Researcher: The target is an addiction module component from Niabella, possibly a single domain of it, and the binder is an antibody Fv with chains H: and L:, each numbered sequentially.

Target: MENNRNNERIVSLQLSNDEAIVLLEWLINFNQEEHSGLFEDQSEKRALWNLEALLEKNVTEILNPDYLEILAKARERLRDDA

Starting Fv: VH: EVQLVQSGAEVKKPGASVKVSCKASGYTYTSGWNYWVRQAPGQGLEWIGEIYFKSGLTNFNEKFKSRATLTVDTSTSTAYLELSSLRSEDTAVYYCARGPAYVYWGQGTLVTVSS VL: DIQMTQSPSSLSASVGDRVTITCKASQNIGDYLAWFQQKPGKAPKGLIYSASNLFSGVPSRFSGSGSGTDFTLTISSLQPEDFATYYCQQSYSNVSTFGQGTKVEIK

Predicted complex (target, then binder):
Amino acid sequence: MENNRNNERIVSLQLSNDEAIVLLEWLINFNQEEHSGLFEDQSEKRALWNLEALLEKNVTEILNPDYLEILAKARERLRDDA
Amino acid sequence: EVQLVQSGAEVKKPGASVKVSCKASGYTYTSGWNYWVRQAPGQGLEWIGEIYFKSGLTNFNEKFKSRATLTVDTSTSTAYLELSSLRSEDTAVYYCARGPAYVYWGQGTLVTVSS
Amino acid sequence: DIQMTQSPSSLSASVGDRVTITCKASQNIGDYLAWFQQKPGKAPKGLIYSASNLFSGVPSRFSGSGSGTDFTLTISSLQPEDFATYYCQQSYSNVSTFGQGTKVEIK
């Protein structure tokens, strides 16, 4: 699904809407900070940046005035029962 | 509040290049997609391409792929469109847009290509 | 590329009229459709995202419906400030495309 990848093998994944919302929120915050020692190679950061880009295209709930409530409910639905 | 401010109008001759800038102000988000769309006089909107600020990942309308270059400067929150080998049919207002569902638009930059 | 076809290309209407504009995609695009309004000399302005959600600050007389290939923008009671050109846009594909536009004129 990336640029200039017509000659490359593509891996497609499916996420639920809740998974996409929660993961995007986490990635936005995670990718804004430095995480010394967390990564073994810079390609891991690149992969996370590109995942964020793809999720941002698909998660329009951030435009909703009730986004924080939507996020809280998505987290609740995904969370393991304590 | 987020505003996108584009560079001023340009007059170019055929064969030249133009570089249009799009600076976000009031923007607190350092990642996101920046989009480029143009509109020739009396015509509809034509999508040119997009670039993701953090990674530099791009997608292009095939029509422009060989002549368009998209770049970003994350330190200034500025995106750039460079279009080379200009022709008279490239005369248009060039818009930038940002964010989910193209929520933010720049004011447009008129590029005129004439002999 | 995904083709977006709007109907009609133009229409004339009076203040207070109900106006309906349609947009047809050449393939299933789910709900990845937006509607924009553009007045002469101005940048486009978002009206509807994800087929049916209003952008913040957009009057409730605007509504969107549809999914898959057939989409509709409705203005329930046309106002003087609504005379403009309207565009649909798909963002399903990495190569986004706009409809050709629908000009809404007074009369």

Modeller: Every structure here is a prediction, and every statement about binding is inferred from those structures, with nothing measured.

Researcher: Does H:S31N + L:Y32N + L:Y49Q improve recognition of the target?

Modeller: No, predicted recognition worsens. H:Ser31 hydrogen-bonds to the target's Glu52 and L:Tyr32 to its Asn58, whereas the asparagines hardly reach those partners. L:Tyr49 lies against target Thr60 and Leu63, and glutamine keeps only Thr60. The pose shifts, bringing H:Pro100 against Glu56 and Thr60 but breaking the hydrogen bonds from H:Tyr52 to Glu56 and L:Asn94 to Lys57. Losing aromatic surface may matter, though no single mutation can be blamed.

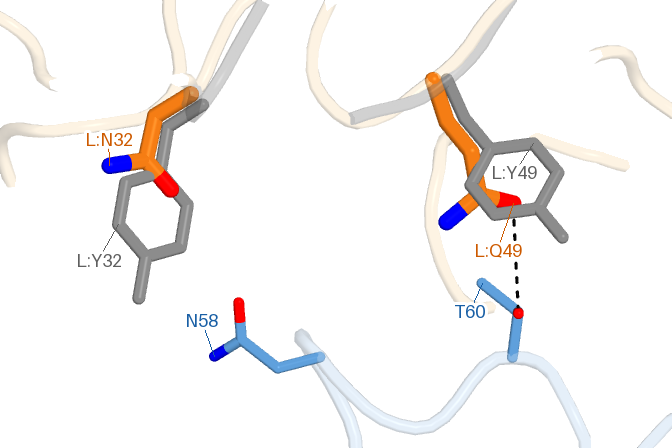
L:Y49Q and L:Y32N near target Asn58 and Thr60, with the old binder laid onto the new pose, old side chains in gray, new ones in orange and target residues in blue. The close-ups each come from a single predicted structure, whose polar contacts are dashed; only those that persist from model to model count as bonds in the text.

Researcher: Tell me whether H:G56L binds better or worse than the current lead, our starting design.

Modeller: Neither; predicted binding looks about equal. H:Gly56 in CDR-H2 has no steady contact, and leucine only grazes target Arg46. Neighbouring H:Ser55 trades its hydrogen bond to Asn50 for packing, and H:Tyr52 loses its bond to Glu56. The position seems to have room for bulk but little to bury it against.

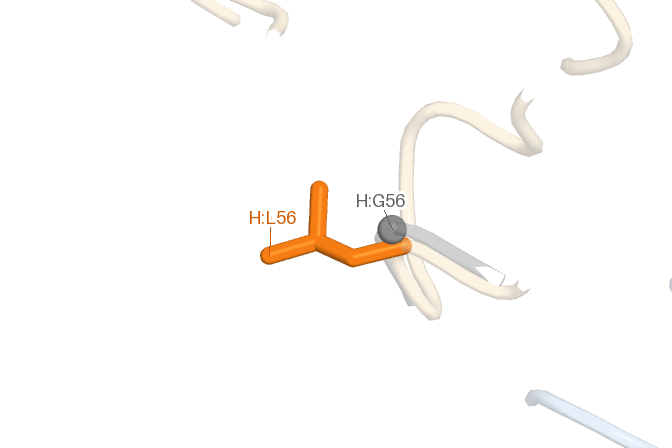
H:G56L, with no target residue close enough to be drawn.

Researcher: Were the binder to carry L:Y49V, how would it fare?

Modeller: Likely far worse than the current lead. The predictions no longer settle on a reliable pose, so there are no new contacts to read. Valine is hydrophobic but probably too short to cover target Thr60 and Leu63 as the tyrosine ring does. L:Tyr49 is a framework residue, yet it appears to be an important part of the binding surface.

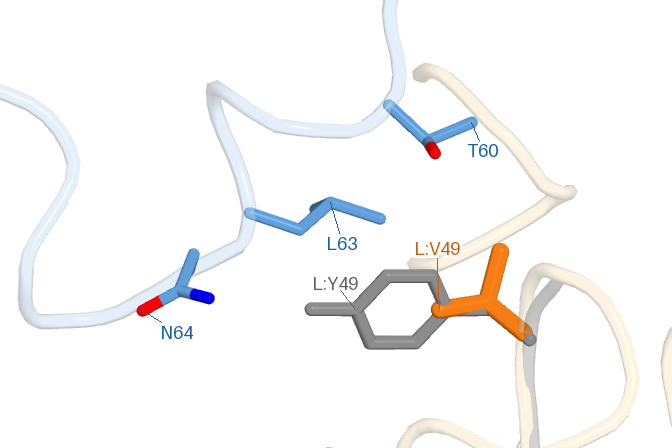
L:Y49V laid onto the earlier design's pose, beside target Thr60, Leu63 and Asn64.

Researcher: Is binding lost with H:S31A?

Modeller: No, it's predicted to be preserved. Removing this CDR-H1 hydroxyl removes the hydrogen bond to target Glu52, and alanine merely brushes Glu56. H:Lys54 also loses its packing against Asn31 and Trp49. The serine's bond seems dispensable, perhaps because H:Tyr52 and H:Lys54 also engage Glu52.

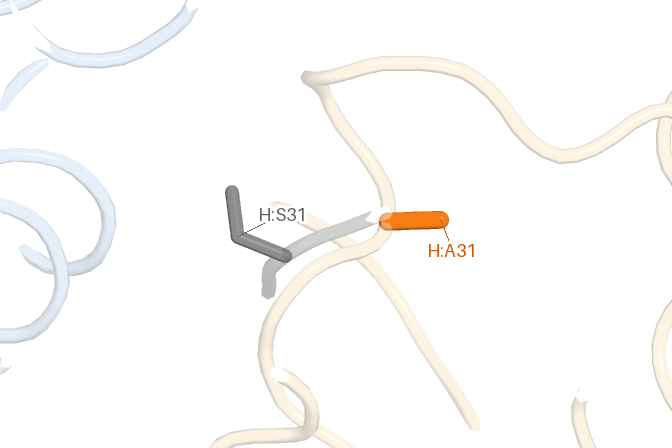
H:S31A, with the old binder laid onto the new pose and no target residue near enough to show.

Researcher: Does H:Y29A + H:W33Y + L:N94W give better recognition?

Modeller: No, recognition is predicted to worsen. Alanine gives up the contact between H:Tyr29 and target Ile28. H:Tyr33 reproduces the tryptophan's contacts, bonding to the Ala53 backbone and resting against Ala53 and Lys57. L:Trp94 reaches target Leu54 but drops the asparagine's hydrogen bond to Lys57. The visible losses are at H:29 and L:94, although the smaller ring at H:33 could contribute too.

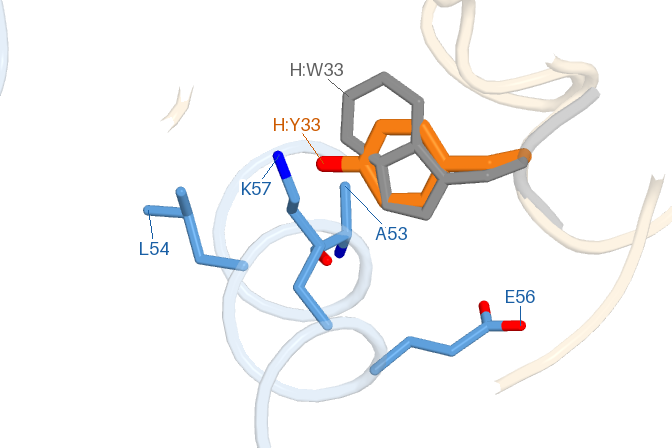
H:W33Y with target Ala53, Leu54, Glu56 and Lys57.

Researcher: Does L:Y49K leave binding better or worse?

Modeller: Worse, by prediction. Lysine loses target Leu63 and scarcely meets Thr60. H:Tyr29 picks up Ile62, but the bonds from H:Tyr52 to Glu56 and L:Asn94 to Lys57 disappear. Since both lysine and valine fall short on their own, I infer that this patch favors a broad ring, and that neither length nor hydrophobicity alone suffices.

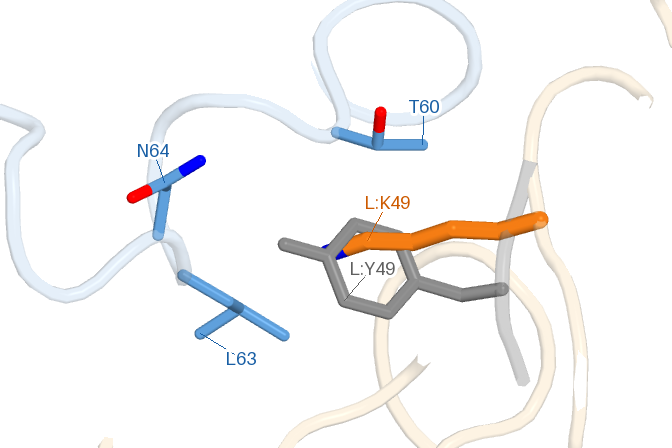
L:Y49K beside target Thr60, Leu63 and Asn64.

Researcher: How would a mutant with H:K54H fare against the current lead?

Modeller: Likely on par with it. H:Lys54 in CDR-H2 forms a salt bridge with target Glu52, bonds to the Asn31 backbone and lies along Asn31 and Trp49. Histidine keeps only Trp49, while H:Pro100 gains contact with Glu56. The salt bridge is apparently not essential, possibly because a ring against Trp49 compensates.

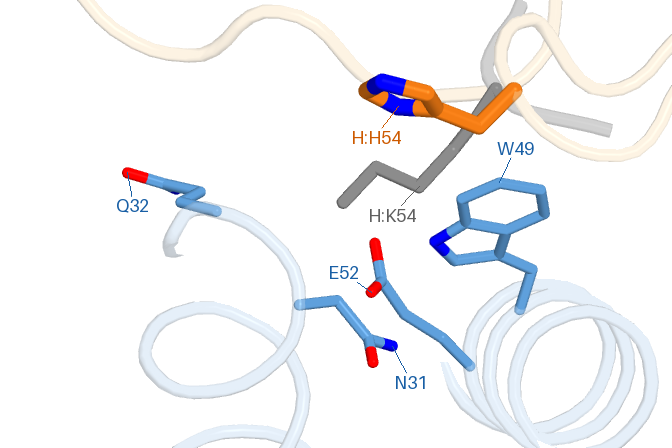
H:K54H among target Asn31, Gln32, Trp49 and Glu52.

Researcher: Is binding lost with H:T58S + H:P100R + L:N94S?

Modeller: Yes, predicted binding declines. In CDR-H3, H:Arg100 retains the proline's contacts with target Ile62 and Leu63 and adds a salt bridge to Glu56. Meanwhile L:Ser94 loses the hydrogen bond to Lys57, H:Ser58 loses a faint contact with Asn3, and H:Lys54 comes away from Asn31. The contacts don't clearly explain the decline. Proline restricts a loop's backbone, so replacing it may have a cost that a new ion pair doesn't repay.

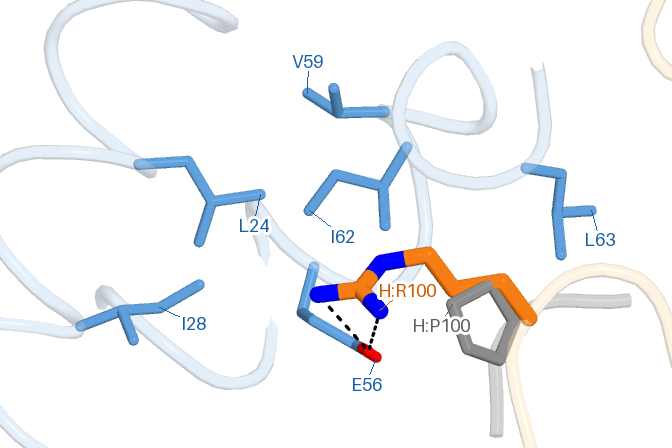
H:P100R with target Glu56, Ile62 and Leu63 among the surrounding residues.

Researcher: Does H:K54E + H:N59Q + H:P100H improve recognition?

Modeller: No, predicted recognition is far worse, and no dependable pose emerges. Glutamate would put a negative charge where H:Lys54 pairs with target Glu52, so repulsion is plausible. Histidine also replaces the proline against Ile62 and Leu63, while H:Asn59 has only a marginal contact with Lys57 to lose. Their effects can't be separated.

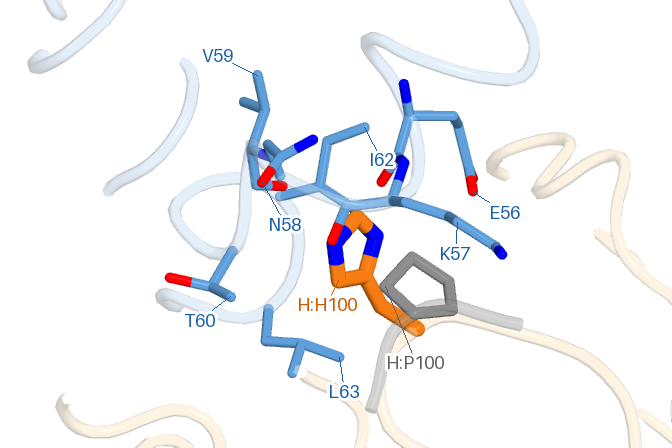
H:P100H near target Glu56, Lys57, Thr60, Ile62 and Leu63.

Researcher: Tell me whether H:T30G leaves binding better or worse.

Modeller: Better in the predictions, so it becomes the current lead. H:Thr30 makes no steady contact, and glycine only lightly meets target Ile28, Glu56 and Ile62. The gain appears next door, where H:Tyr29 now hydrogen-bonds to Glu25 and Asn29 and rests against Ile62. Removing a branched side chain probably lets CDR-H1 settle closer to the target.

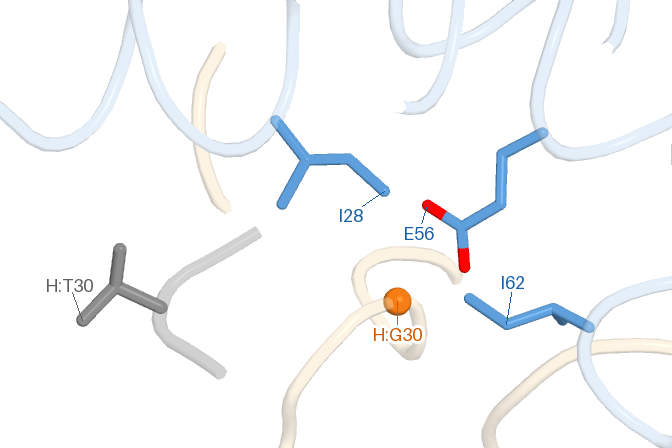
H:T30G near target Ile28, Glu56 and Ile62, with the old binder laid onto the new pose.

Researcher: Were that lead to carry H:Y29R + H:G30S + L:N94D, how would it fare?

Modeller: Likely about the same, so the lead stays. H:Arg29 forms a salt bridge with target Glu25, H:Ser30 bonds to Glu56, and L:Asp94 turns a slight contact with Lys57 into a salt bridge. Against that, the tyrosine's contacts with Ile28, Asn29 and Ile62 go, as does the bond from H:Tyr52 to Glu56. The gains and losses seem to cancel.

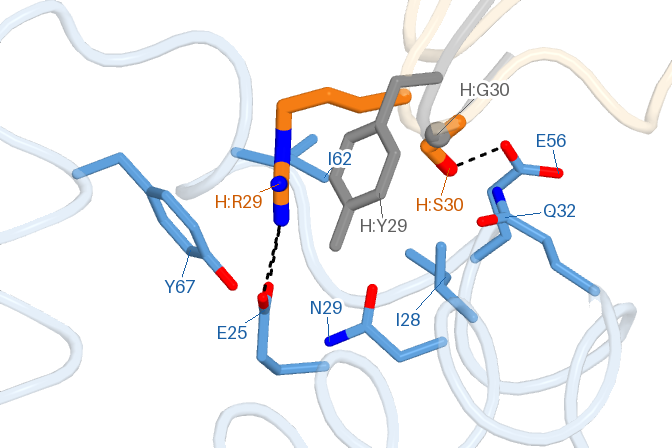
H:Y29R and H:G30S with target Glu25, Ile28, Asn29, Glu56 and Ile62.

Researcher: Is binding lost with H:S55I + H:P100S + L:Y49N?

Modeller: Yes, it's expected to decline. H:Ile55 keeps target Trp49 but loses the serine's hydrogen bonds to Arg46 and Asn50. H:Ser100 leaves Ile62 and Leu63 for Lys57 and the Glu56 backbone. L:Asn49 hardly reaches Thr60, and L:Ser50 loses its bond there. Leu63 is thus uncovered by both chains, a plausible cost, though the mutations aren't tested separately.

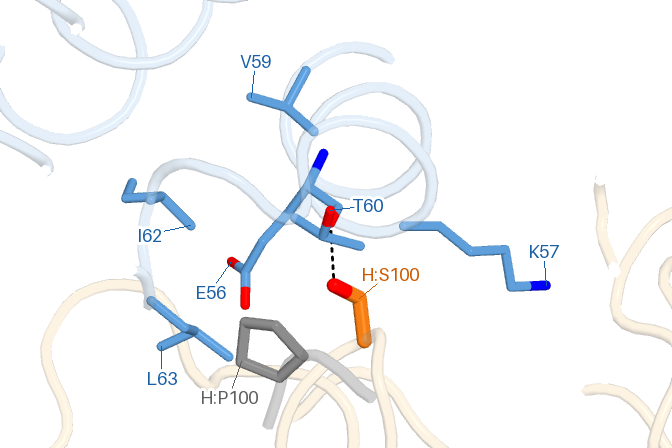
H:P100S with target Glu56, Lys57, Ile62 and Leu63.

Researcher: Does H:Y52H confer improved recognition?

Modeller: Yes, predicted recognition improves, and this mutant is the new lead, with H:T30G retained. H:Tyr52 bonds to both target Glu52 and Glu56. Histidine lets go of Glu52 but keeps the Glu56 bond and sits against Ala53 and Glu56. H:Lys54 gains a bond to the Asn31 backbone, and H:Leu57 meets Asn50. CDR-H1 pays something, as H:Tyr29 loses Ile28 and Asn29 and the H:Ser31 backbone loses Glu56. The smaller ring may let CDR-H2 seat better, but the contacts alone don't settle it.

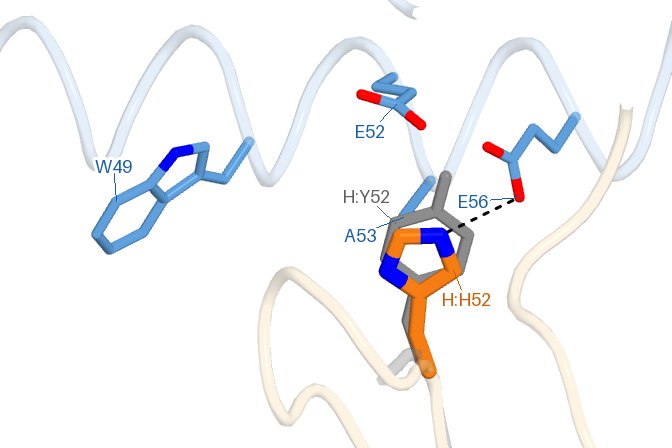
H:Y52H with target Trp49, Glu52, Ala53 and Glu56.

Researcher: Is binding better or worse with H:Y29R + H:G56L + L:S52T?

Modeller: Better, as modelled, and all three mutations join the current lead. H:Tyr29 rests only on target Ile62 by now, whereas arginine pairs with Glu25, bonds to Asn29 and lies along Ile28. H:Tyr27 gains a bond to Gln32, and H:Lys54 exchanges its Asn31 bond for packing and a salt bridge with Glu52. H:Leu56 just skims Arg46, and L:52 has no steady contact before or after. Arginine is the tempting explanation, but it isn't isolated here, and its earlier appearance with different companions brings no net gain.

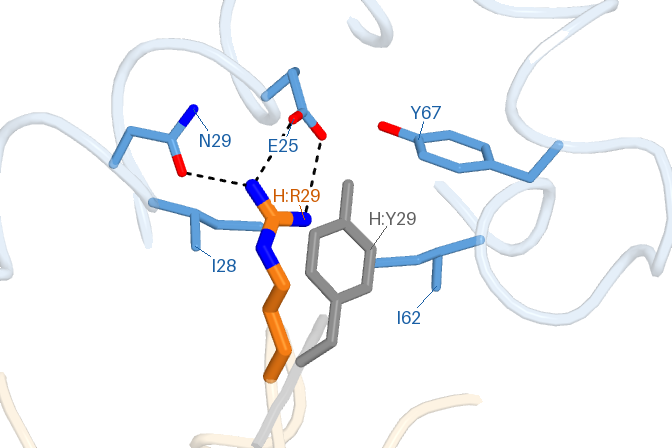
H:Y29R with target Glu25, Ile28, Asn29, Ile62 and Tyr67.

Researcher: How would the binder fare with H:L57V?

Modeller: Likely level with the current lead, which stays. H:Leu57 lies against target Asn50, and the shorter valine only just reaches it. That contact seems to contribute little.

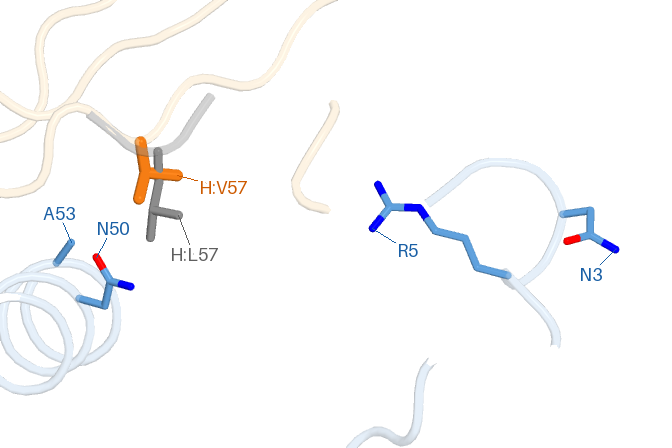
H:L57V near target Asn3, Arg5, Asn50 and Ala53.

Researcher: Is binding lost with H:G30E + H:L57H + L:N94Q?

Modeller: Yes, predicted binding falls. Neither H:Glu30 nor H:His57 holds a steady contact, and L:Gln94 drifts from target Lys57 to brush Met1 and Glu2. H:Arg29 loses its bond to Asn29, and the H:Gly32 backbone loses its bond to Glu56. A larger, acidic residue near Glu56 could be disturbing CDR-H1, although the other mutations may share the blame.

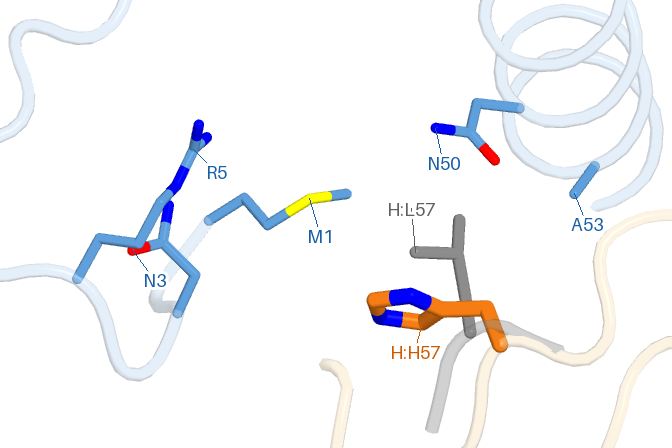
H:L57H near target Met1, Asn3, Arg5, Asn50 and Ala53.

Researcher: Which design comes out best overall?

Modeller: The one carrying H:Y29R + H:T30G + H:Y52H + H:G56L + L:S52T. It is predicted to bind far better than the start, with a confidently modelled interface.

Final Fv: VH: EVQLVQSGAEVKKPGASVKVSCKASGYTRGSGWNYWVRQAPGQGLEWIGEIHFKSLLTNFNEKFKSRATLTVDTSTSTAYLELSSLRSEDTAVYYCARGPAYVYWGQGTLVTVSS VL: DIQMTQSPSSLSASVGDRVTITCKASQNIGDYLAWFQQKPGKAPKGLIYSATNLFSGVPSRFSGSGSGTDFTLTISSLQPEDFATYYCQQSYSNVSTFGQGTKVEIK

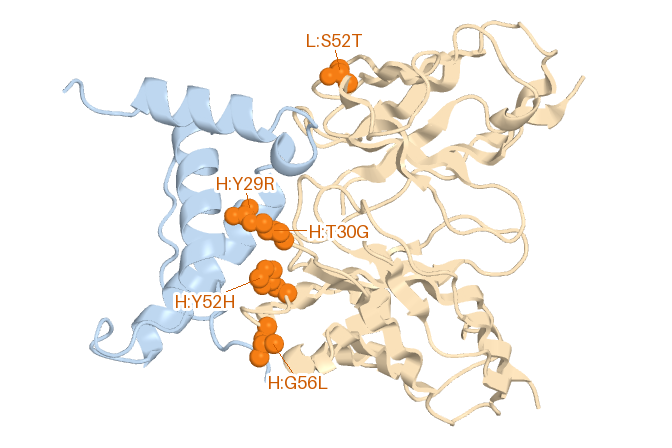
The final complex, with the target in pale blue, the binder in pale orange and side chains that differ from the start as orange spheres.

Researcher: What does this target want from a binder?

Modeller: The predictions favor nonpolar cover over target Thr60, Ile62 and Leu63, supplied by the ring of L:Tyr49 together with H:Pro100 and H:Val103. Nearby, L:Ser50 bonds to Thr60 and L:Tyr32 to Asn58. At Ala53 and Lys57, the final design keeps the aromatic H:Trp33 and the acidic H:Glu50, which pairs with the lysine.

Toward the target's glutamates, the predictions favor hydrogen-bond donors and positive charges: compact H:His52 at Glu56, H:Lys54 at Glu52 (histidine is tolerated) and, less certainly, H:Arg29 at Glu25. Glycine at H:30 appears to help that loop fit, and small H:Ser55 sits against Trp49 and Asn50 while its backbone bonds to Arg46. H:31, H:56 and H:57 tolerate the single substitutions tried.

The clearest thing to avoid is replacing L:Tyr49 with a nonaromatic residue. Replacing H:Pro100 or placing acids at H:30 or H:54 also looks unfavorable, though that evidence comes only from combined mutations. An added salt bridge doesn't by itself promise better predicted binding.